The target is a bacterial nucleotidyltransferase domain-containing protein.

Target sequence: MAKKKIKTIIEYLKNLLEKRGFEIDKIILFGSYVRGNYREDSDVDIVVISKDFSGKDIFERAKMLGDIEWLLMEKFLIPLDIITMSPEDFKKGISPISQYAKEGEVIYG

Starting binder, a nanobody: QVQLVESGGGLVQAGGSLRLSCTASGRTIYAYLNAWFRQAPGKEREFLATVFGRSGNTYYMDSVKGRFTISRDKGKNTVYLQMDSLKPEDTAVYYCTALVSGRGPEEYWGQGTQVTVSS

Here is the predicted structure of the unmutated complex.
């Protein structure tokens, strides 16, 4: 996937989140794509870090995103995982997702 | 109409293991993420673990991390919860869930399966 296309996707995502009232701390690109070991069937993983996710489980956070995943698929035709994280979870760094996010490329924030 | 159906619950001794299964009945659905919850009598429903449908990334609450494993059978629309090192405090009704992405996200819940861990 071209770097330019990923940047466009993240700008679109950022705009959607801001219009819905989210305060975004960081958006991070991570996973096999960032580590240089990606394959054609690899997914693109995006982490959105926001204090608005504090105190909620990941299922609740996914519901807070509403139709964002669908809108991204419709516009870009790319399957994306949007992983949500509080700043506290990111700082802790003990979960598998926190580990992946720390290895990722910060695109915004 | 889609319904999630849990199975695999039962009575087990402390330290034992159980494997719960969750299968969509009716049409096949592609879940954005699947999760397991539980509810003990008189308590609030508790989130336990989740798995993303595309990446397979998993998340666990500290209370079950290292003891429970969520997984998914890609070809069969089935989600599992492997529960090891069970404790009496794990006694609850266990529910599987699916969140399906779309113009209006759809949230599905199973009917629940009882897990009872005796001391």
């Amino acid at each position: 996937m071209a770097k330019k296309k990923i940047k466009t996707i993240i700008e679109y995502l950022k705009n959607l989140l801001e219009k819905r009232g989210f305060e975004i701390d960081k958006i991070i690109l991570f996973g096999s794509y960032v580590r240089g070991n990606y394959r054609e069937d690899s997914d693109v993983d995006i982490v959105v870090i926001s204090k608005d996710f504090s105190g909620k489980d990941i299922f609740e956070r996914a519901k807070m995103l509403g139709d964002i995943e669908w809108l991204l698929m419709e516009k870009f035709l790319i399957p994306l995982d949007i992983i949500t994280m509080s700043p506290e979870d990111f700082k802790k760094g003990i979960s598998p997702i926190s580990q992946y996010a720390k290895e990722g490329e910060v695109i915004y924030g | 109409q889609v319904q999630l159906v849990e199975s695999g619950g039962g009575l087990v001794q402390a330290g034992g293991s159980l494997r719960l299964s969750c299968t969509a009945s009716g049409r096949t659905i592609y879940a954005y993420l699947n999760a397991w919850f539980r509810q003990a009598p008189g308590k609030e429903r508790e989130f336990l673990a989740t798995v993303f449908g595309r990446s397979g990334n998993t998340y666990y609450m500290d209370s079950v991390k290292g003891r429970f494993t969520i997984s998914r059978d890609k070809g069969k629309n089935t989600v599992y919860l492997q529960m090891d090192s069970l404790k009496p405090e794990d006694t609850a009704v266990y529910y599987c869930t699916a969140l399906v992405s779309g113009r209006g996200p759809e949230e599905y819940w199973g009917q629940g399966t009882q897990v009872t861990v005796s001391s």

Nothing here comes from an experiment: structures and effects on binding are all computed predictions.

Q: Binder N57 grazes target D45 and I83, T97 rests on target F59, and S101 hydrogen-bonds to target E69. What do N57R, T97E and S101R do?

A: The mutant underperforms in silico, so the starting design remains the baseline. No reliable pose emerges, but placing a charge against the ring of target F59 may be costly.

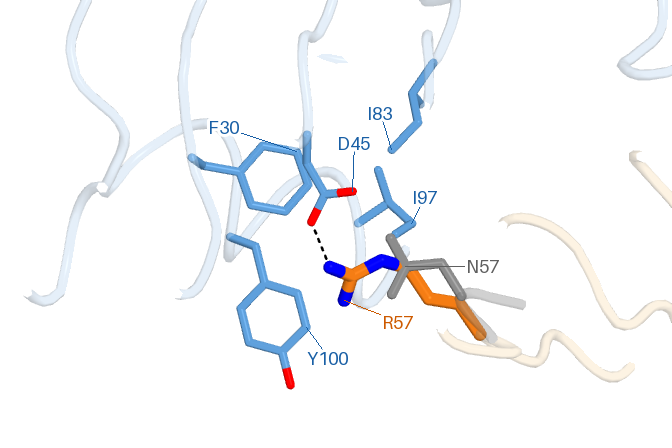
N57R near target F30, D45, I83 and I97, with the old side chain gray, the new one orange and target residues blue. Here and below, any dashes link polar atoms that lie close in one sampled model; the discussion ignores those that don't recur across predictions.

Q: Binder S55 hydrogen-bonds to target D43 and D81, Y59 lies against target I58, I83 and I97, and G102 brushes target D67 and W70. How does S55F with Y59D and G102D fare?

A: It is a far poorer predicted binder, with no settled position. Plausibly, phenylalanine cannot replace serine's hydrogen-bonding hydroxyl, and aspartate suits the isoleucine patch badly.

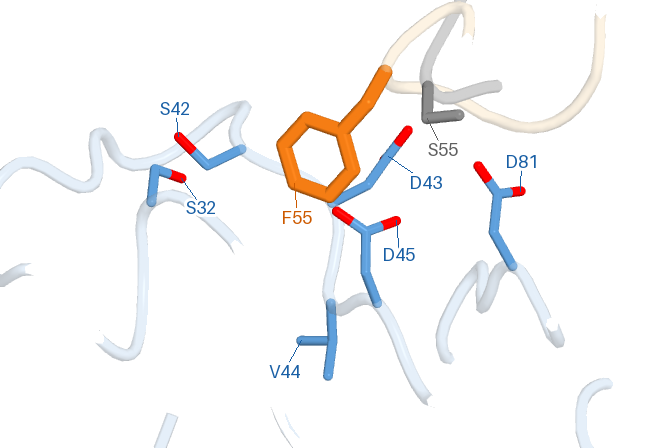
S55F, overlaid on the earlier design's pose, beside target D43, D45 and D81.

Q: Binder L33 and E107 both touch target F59, while R54 and E107 form salt bridges with target E69 and K63, respectively. What follows from L33F, R54K and E107T?

A: The modelled interaction gets much weaker, and its geometry is uncertain. Threonine cannot keep the bridge to target K63, though either other mutation could also contribute.

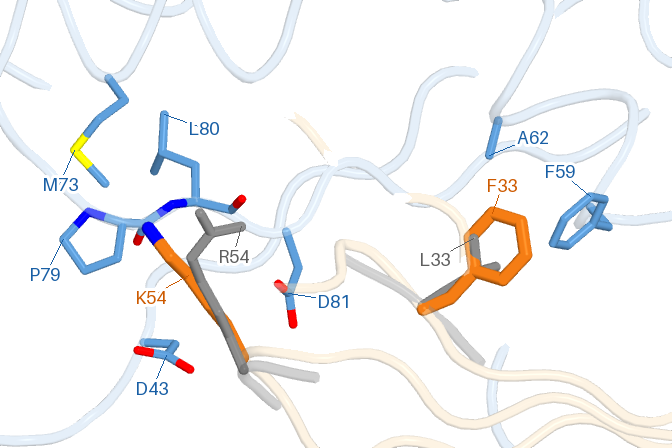
R54K and L33F, overlaid on the earlier design's pose, with target F59, A62, P79 and D81.

Q: Binder R54 also touches target P79, and G102 sits at the edge of target D67 and W70. What happens with R54S and G102S?

A: The pair is predicted to be harmful. The mutant cannot be placed with confidence, but serine at 54 is probably too short to cover the surface arginine reaches.

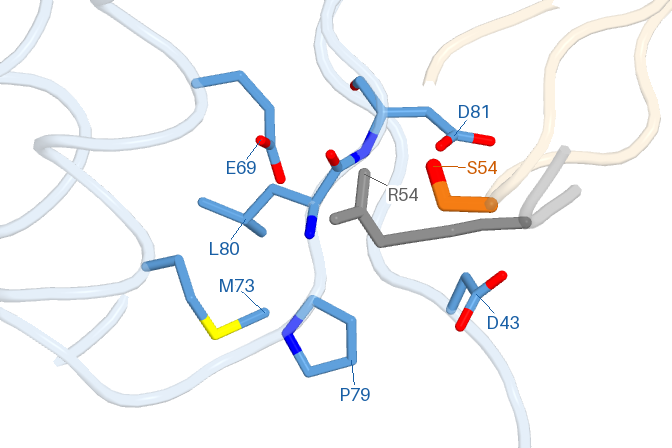
R54S, overlaid on the earlier design's pose, near target E69, P79 and D81.

Q: Binder Y32 touches target E69 and hydrogen-bonds to the backbone of target I82, N34 has no steady partner, and R54 pairs with target E69. What about Y32F, N34V and R54I?

A: This mutant is expected to be a much weaker binder. Its contacts are unresolved, though losing polar groups at both 32 and 54 may leave target E69 poorly partnered.

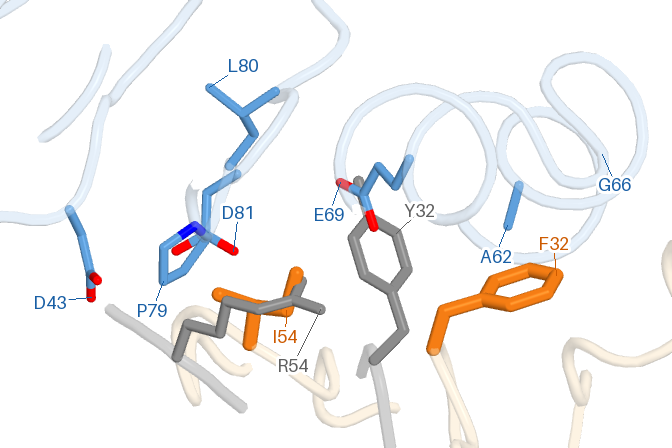
R54I and Y32F with target A62, E69, P79 and D81.

Q: Binder N57 only skims target D45 and I83, and R103 leans on target W70. What do N57I and R103P bring?

A: The mutant outperforms the baseline in silico and replaces it. I57 settles against target F30 and I97, and P103 keeps the contact with target W70, although binder S55 loses its backbone bond to target D43. Isoleucine likely suits this hydrophobic patch, and proline may stiffen the CDR3 loop, but their effects are not separated.

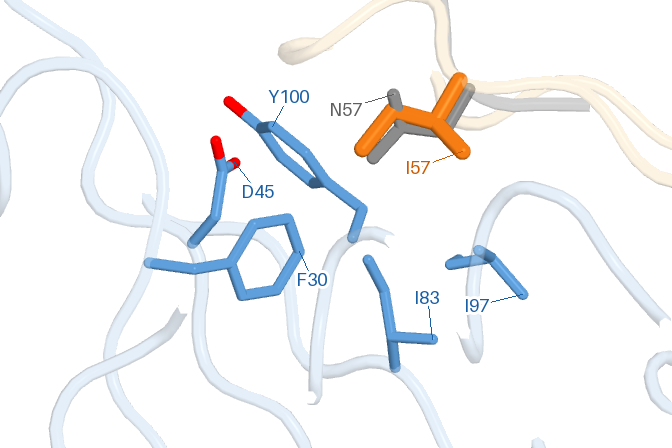
N57I among target F30, I83, I97 and Y100.

Q: Binder Y32 now contacts target A62 and E69, Y59 meets target I58 and I97, and G102 grazes target D67 and W70. How do Y32V, Y59N and G102K compare?

A: They are predicted to be very harmful, leaving no dependable pose. Trading both tyrosines for smaller residues probably removes useful packing.

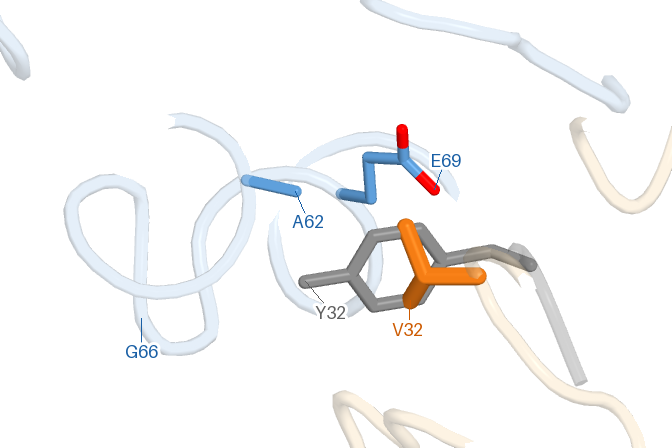
Y32V beside target A62, G66 and E69.

Q: Binder R54 bridges to target E69 and lies along target P79, L80 and D81, while P103 touches target W70. What is the effect of R54G with P103R?

A: The modelled interaction gets weaker. R103 still reaches target W70, but G54 offers only a backbone hydrogen bond to target D81, which binder F52 no longer touches. The missing side chain at 54 is a likely cause.

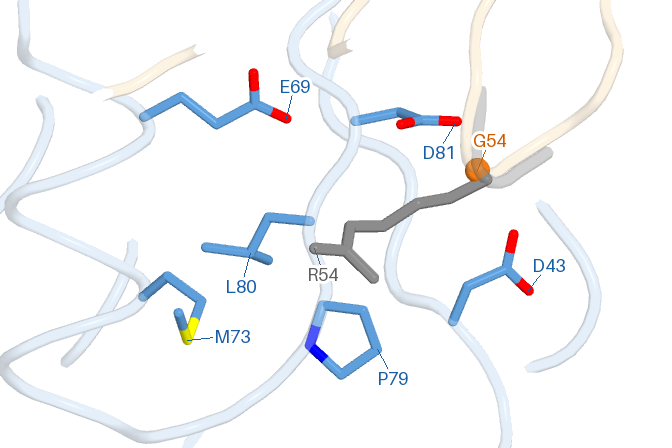
R54G near target E69, P79, L80 and D81.

Q: Binder Y32 sits against target A62 and E69, G53 brushes target D81, and R54 holds the salt bridge to target E69. What comes of Y32K, G53R and R54F?

A: The mutant is a better predicted binder and becomes the baseline. K32 takes over the bridge to target E69 and hydrogen-bonds to the backbone of target A62. F54 spreads across target D43, M73, P79, L80 and D81, bonding to the last through its own backbone, while R53 hardly engages. Binder S101 loses its bond to target E69. The mutations may cooperate, with lysine supplying the charge while the ring covers a partly hydrophobic surface.

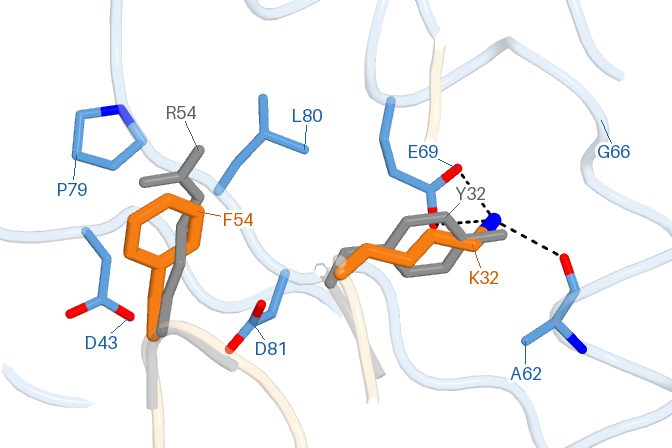
R54F and Y32K with target D43, A62, E69, P79 and D81.

Q: Binder T50 touches target I58, and F52 covers target I58, D81 and I83. What do T50S and F52Y change?

A: They are predicted to be harmless but bring no gain, so the baseline stays. Y52 keeps the same partners, suggesting room for a hydroxyl. S50 and binder F47 loosen from target I58, perhaps offset by binder L33 reaching it.

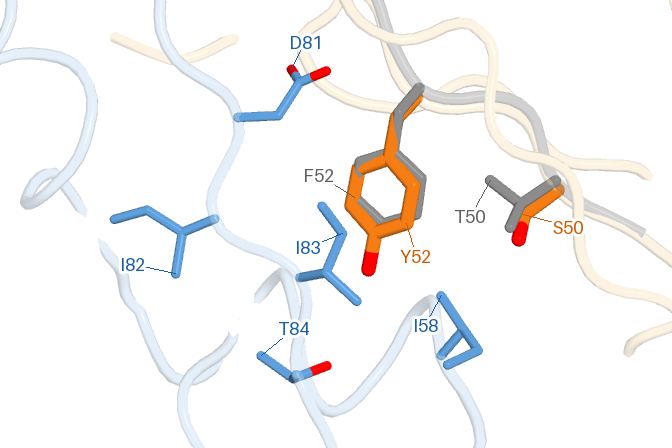
F52Y and T50S beside target I58, D81 and I83.

Q: Binder G56 skims target D81, Y59 rests on target I58 and I97, and P103 on target W70. How does G56R with Y59W and P103I perform?

A: It underperforms badly in silico. R56 finds no steady partner, W59 keeps the old contacts and adds target D89, and I103 stays on target W70. These contacts do not explain so large a drop.

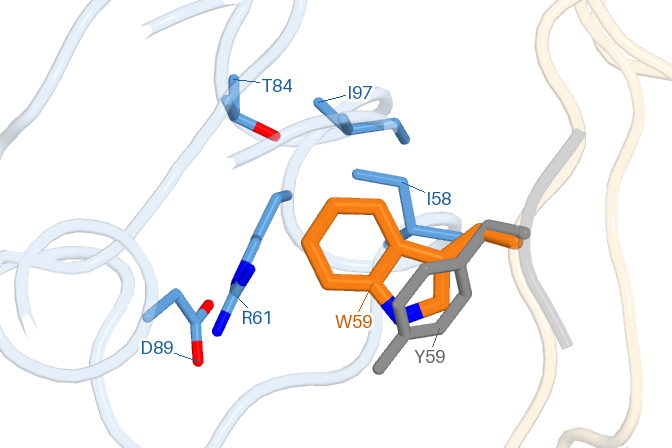
Y59W near target I58, D89 and I97.

Q: Binder I57 nestles among target F30, I83, I97 and Y100, and P103 meets target W70. What if I57N and P103R restore the starting residues?

A: The result is expected to be a far weaker binder. N57 only grazes target F30, D45 and I83, and R103 makes no lasting contact. Uncovering the hydrophobic patch is a likely cost, though again both positions change together.

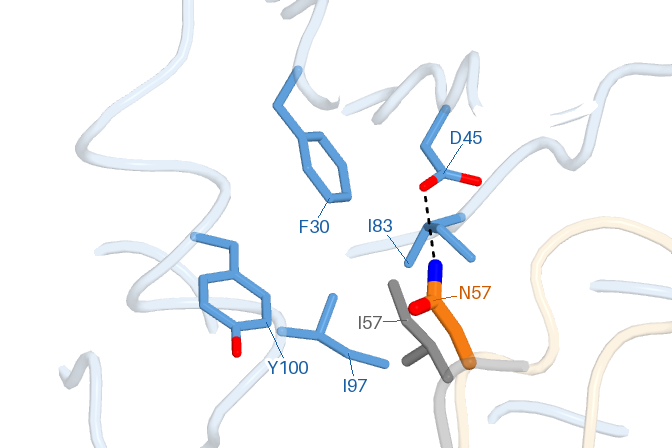
I57N among target F30, D45, I83, I97 and Y100.

Q: Binder F52 lies over target I58, D81 and I83, I57 fills the patch around target F30, and S101 touches target W70. What follows from F52P, I57L and S101R?

A: The modelled interaction gets far weaker, with no trustworthy placement. Proline removes an aromatic ring and may distort CDR2, so this says little about leucine at 57.

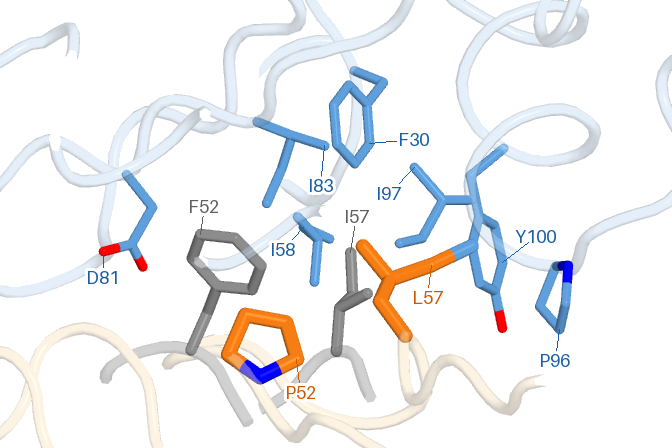
I57L and F52P with target F30, I58, D81, I83 and I97.

Q: With binder S101 against target W70 and E106 just reaching target G66 and D67, what do S101K and E106Y do?

A: They make a much poorer predicted binder. K101 touches target E69 and bonds to the backbone of target L80, and Y106 lies on target G66 and D67. However, binder F54 loses target M73 and L80, suggesting that the long lysine crowds it out.

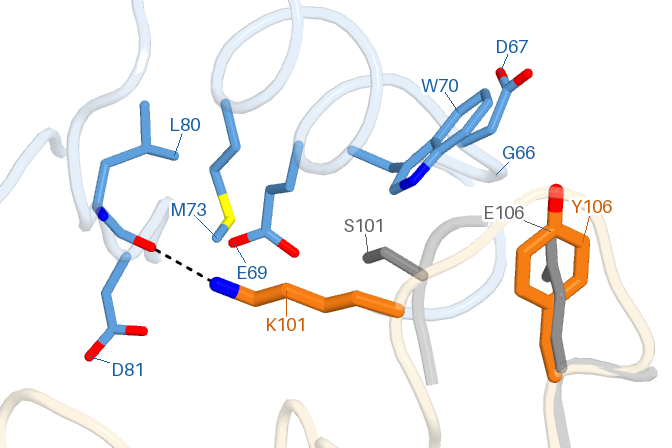
S101K and E106Y near target G66, D67, E69, W70 and L80.

Q: Binder K32 engages target A62 and E69, and F54 spans target D43, M73 and P79 through D81. How do K32Y and F54N fare?

A: The mutant underperforms in silico. Y32 hydrogen-bonds to the backbone of target I82, N54 to target D81 and the backbone of L80, and binder S101 to target E69. These bonds apparently fail to repay the lost salt bridge and the lost cover over target M73 and P79.

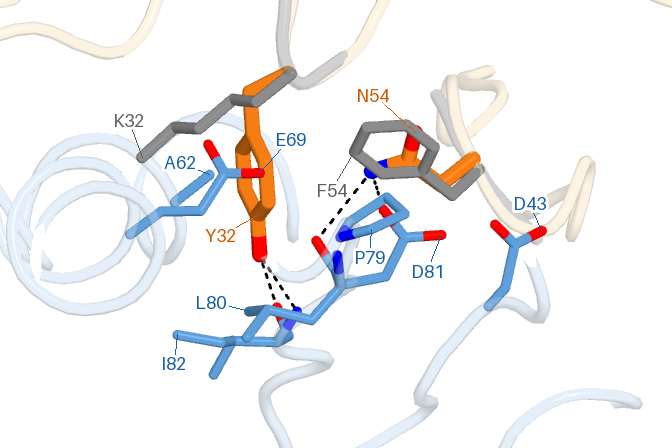
F54N and K32Y with target E69, L80, D81 and I82.

Q: The binder's F52 and F54 rings both meet target D81, with F52 also on target I58 and I83. What happens with F52H and F54V?

A: The pair is predicted to be strongly harmful. The pose is uncertain, but a more polar ring and a short valine probably cover these surfaces poorly.

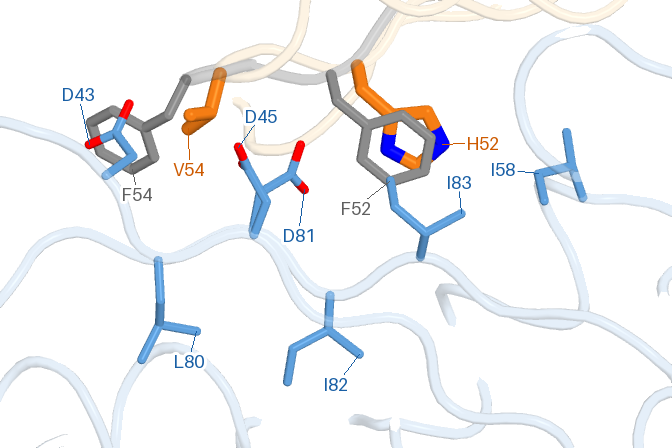
F54V and F52H beside target D43, I58, L80, D81 and I83.

Q: Binder P105 has no steady contact at this stage, and E106 lightly brushes target G66 and D67. What about P105T with E106S?

A: The modelled interaction gets stronger, and both mutations join the baseline. Neither new residue holds the target, but binder S101 gains hydrogen bonds to target E69 and the backbone of G66. The loop may settle better without proline, and removing a negative charge near target D67 may ease repulsion.

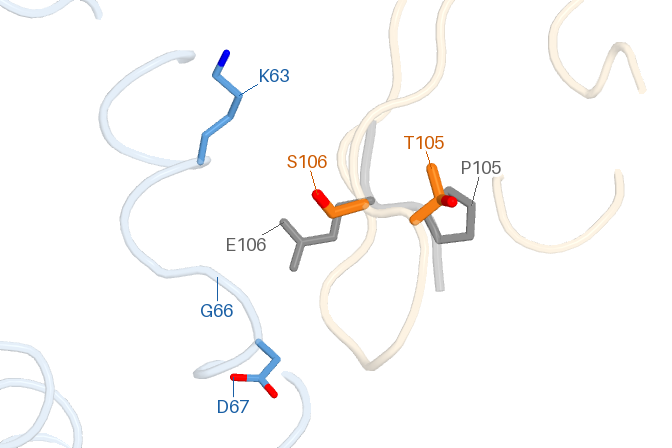
E106S and P105T near target K63, G66 and D67.

Q: Binder S55 hydrogen-bonds to target D81 through backbone and side chain, while E107 touches target F59 and pairs with target K63. What do S55K and E107W yield?

A: They yield a far poorer predicted binder with no clear pose. Losing both the serine hydroxyl and the salt bridge is a plausible reason, as is the added bulk.

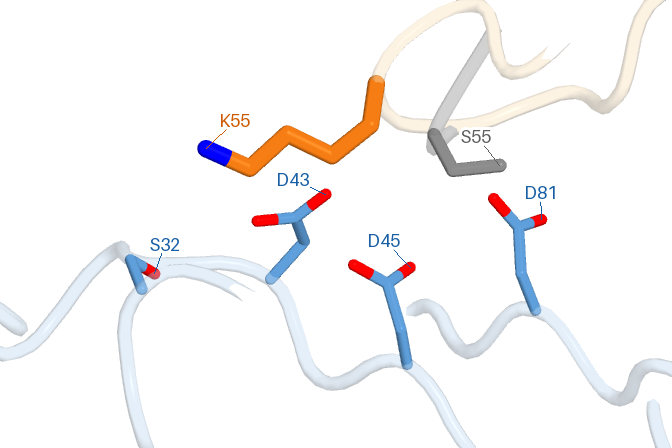
S55K beside target S32, D43, D45 and D81.

Q: Binder K32 bonds to target A62 and E69, and F52 contacts target I58, D81 and I83. How do K32I and F52I compare?

A: The mutant is expected to be a weaker binder. I32 merely touches target E69, and I52 keeps only target D81. Binder R53 picks up a salt bridge to target E69 as S101 lets go of it, which seemingly cannot offset the lost bonds and ring packing.

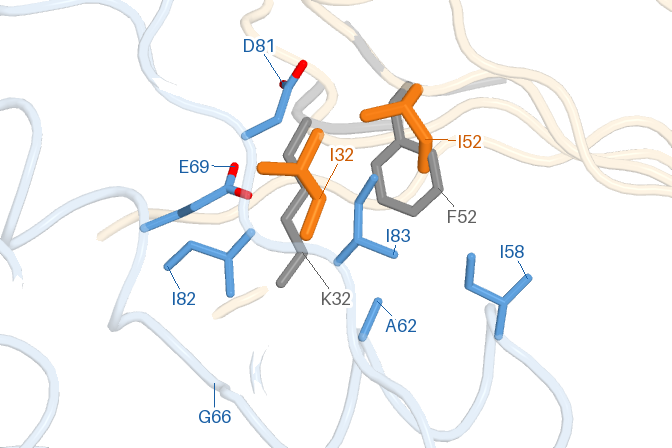
K32I and F52I with target I58, A62, E69, D81 and I83.

The best design carries Y32K, G53R, R54F, N57I, R103P, P105T and E106S, and is a far better predicted binder than the start.

Final sequence: QVQLVESGGGLVQAGGSLRLSCTASGRTIYAKLNAWFRQAPGKEREFLATVFRFSGITYYMDSVKGRFTISRDKGKNTVYLQMDSLKPEDTAVYYCTALVSGPGTSEYWGQGTQVTVSS

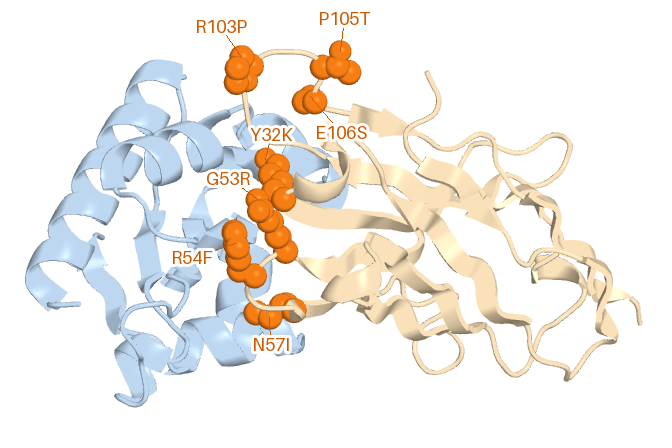
The final complex, with the target pale blue, the binder pale orange and side chains that differ from the start as orange spheres.

The predictions favor broad hydrophobic cover. Binder L33, A35, F37, F47, T97 and L99 surround target F59, while T50, F52 and Y59 cover target I58. The preferred designs have phenylalanine or tyrosine at binder position 52, phenylalanine at 54, isoleucine at 57 for the patch around target F30, and proline at 103 against target W70.

They also favor matched polar partners: binder K32 for target E69, E107 for target K63, and small serines at 55 and 101 for target D81 and E69. Because the mutations come in groups, each preference is an inference. On that basis, avoid bulky residues at binder positions 55 and 101, small polar ones at 57 and 59, and loss of the aromatic rings at 52 and 54.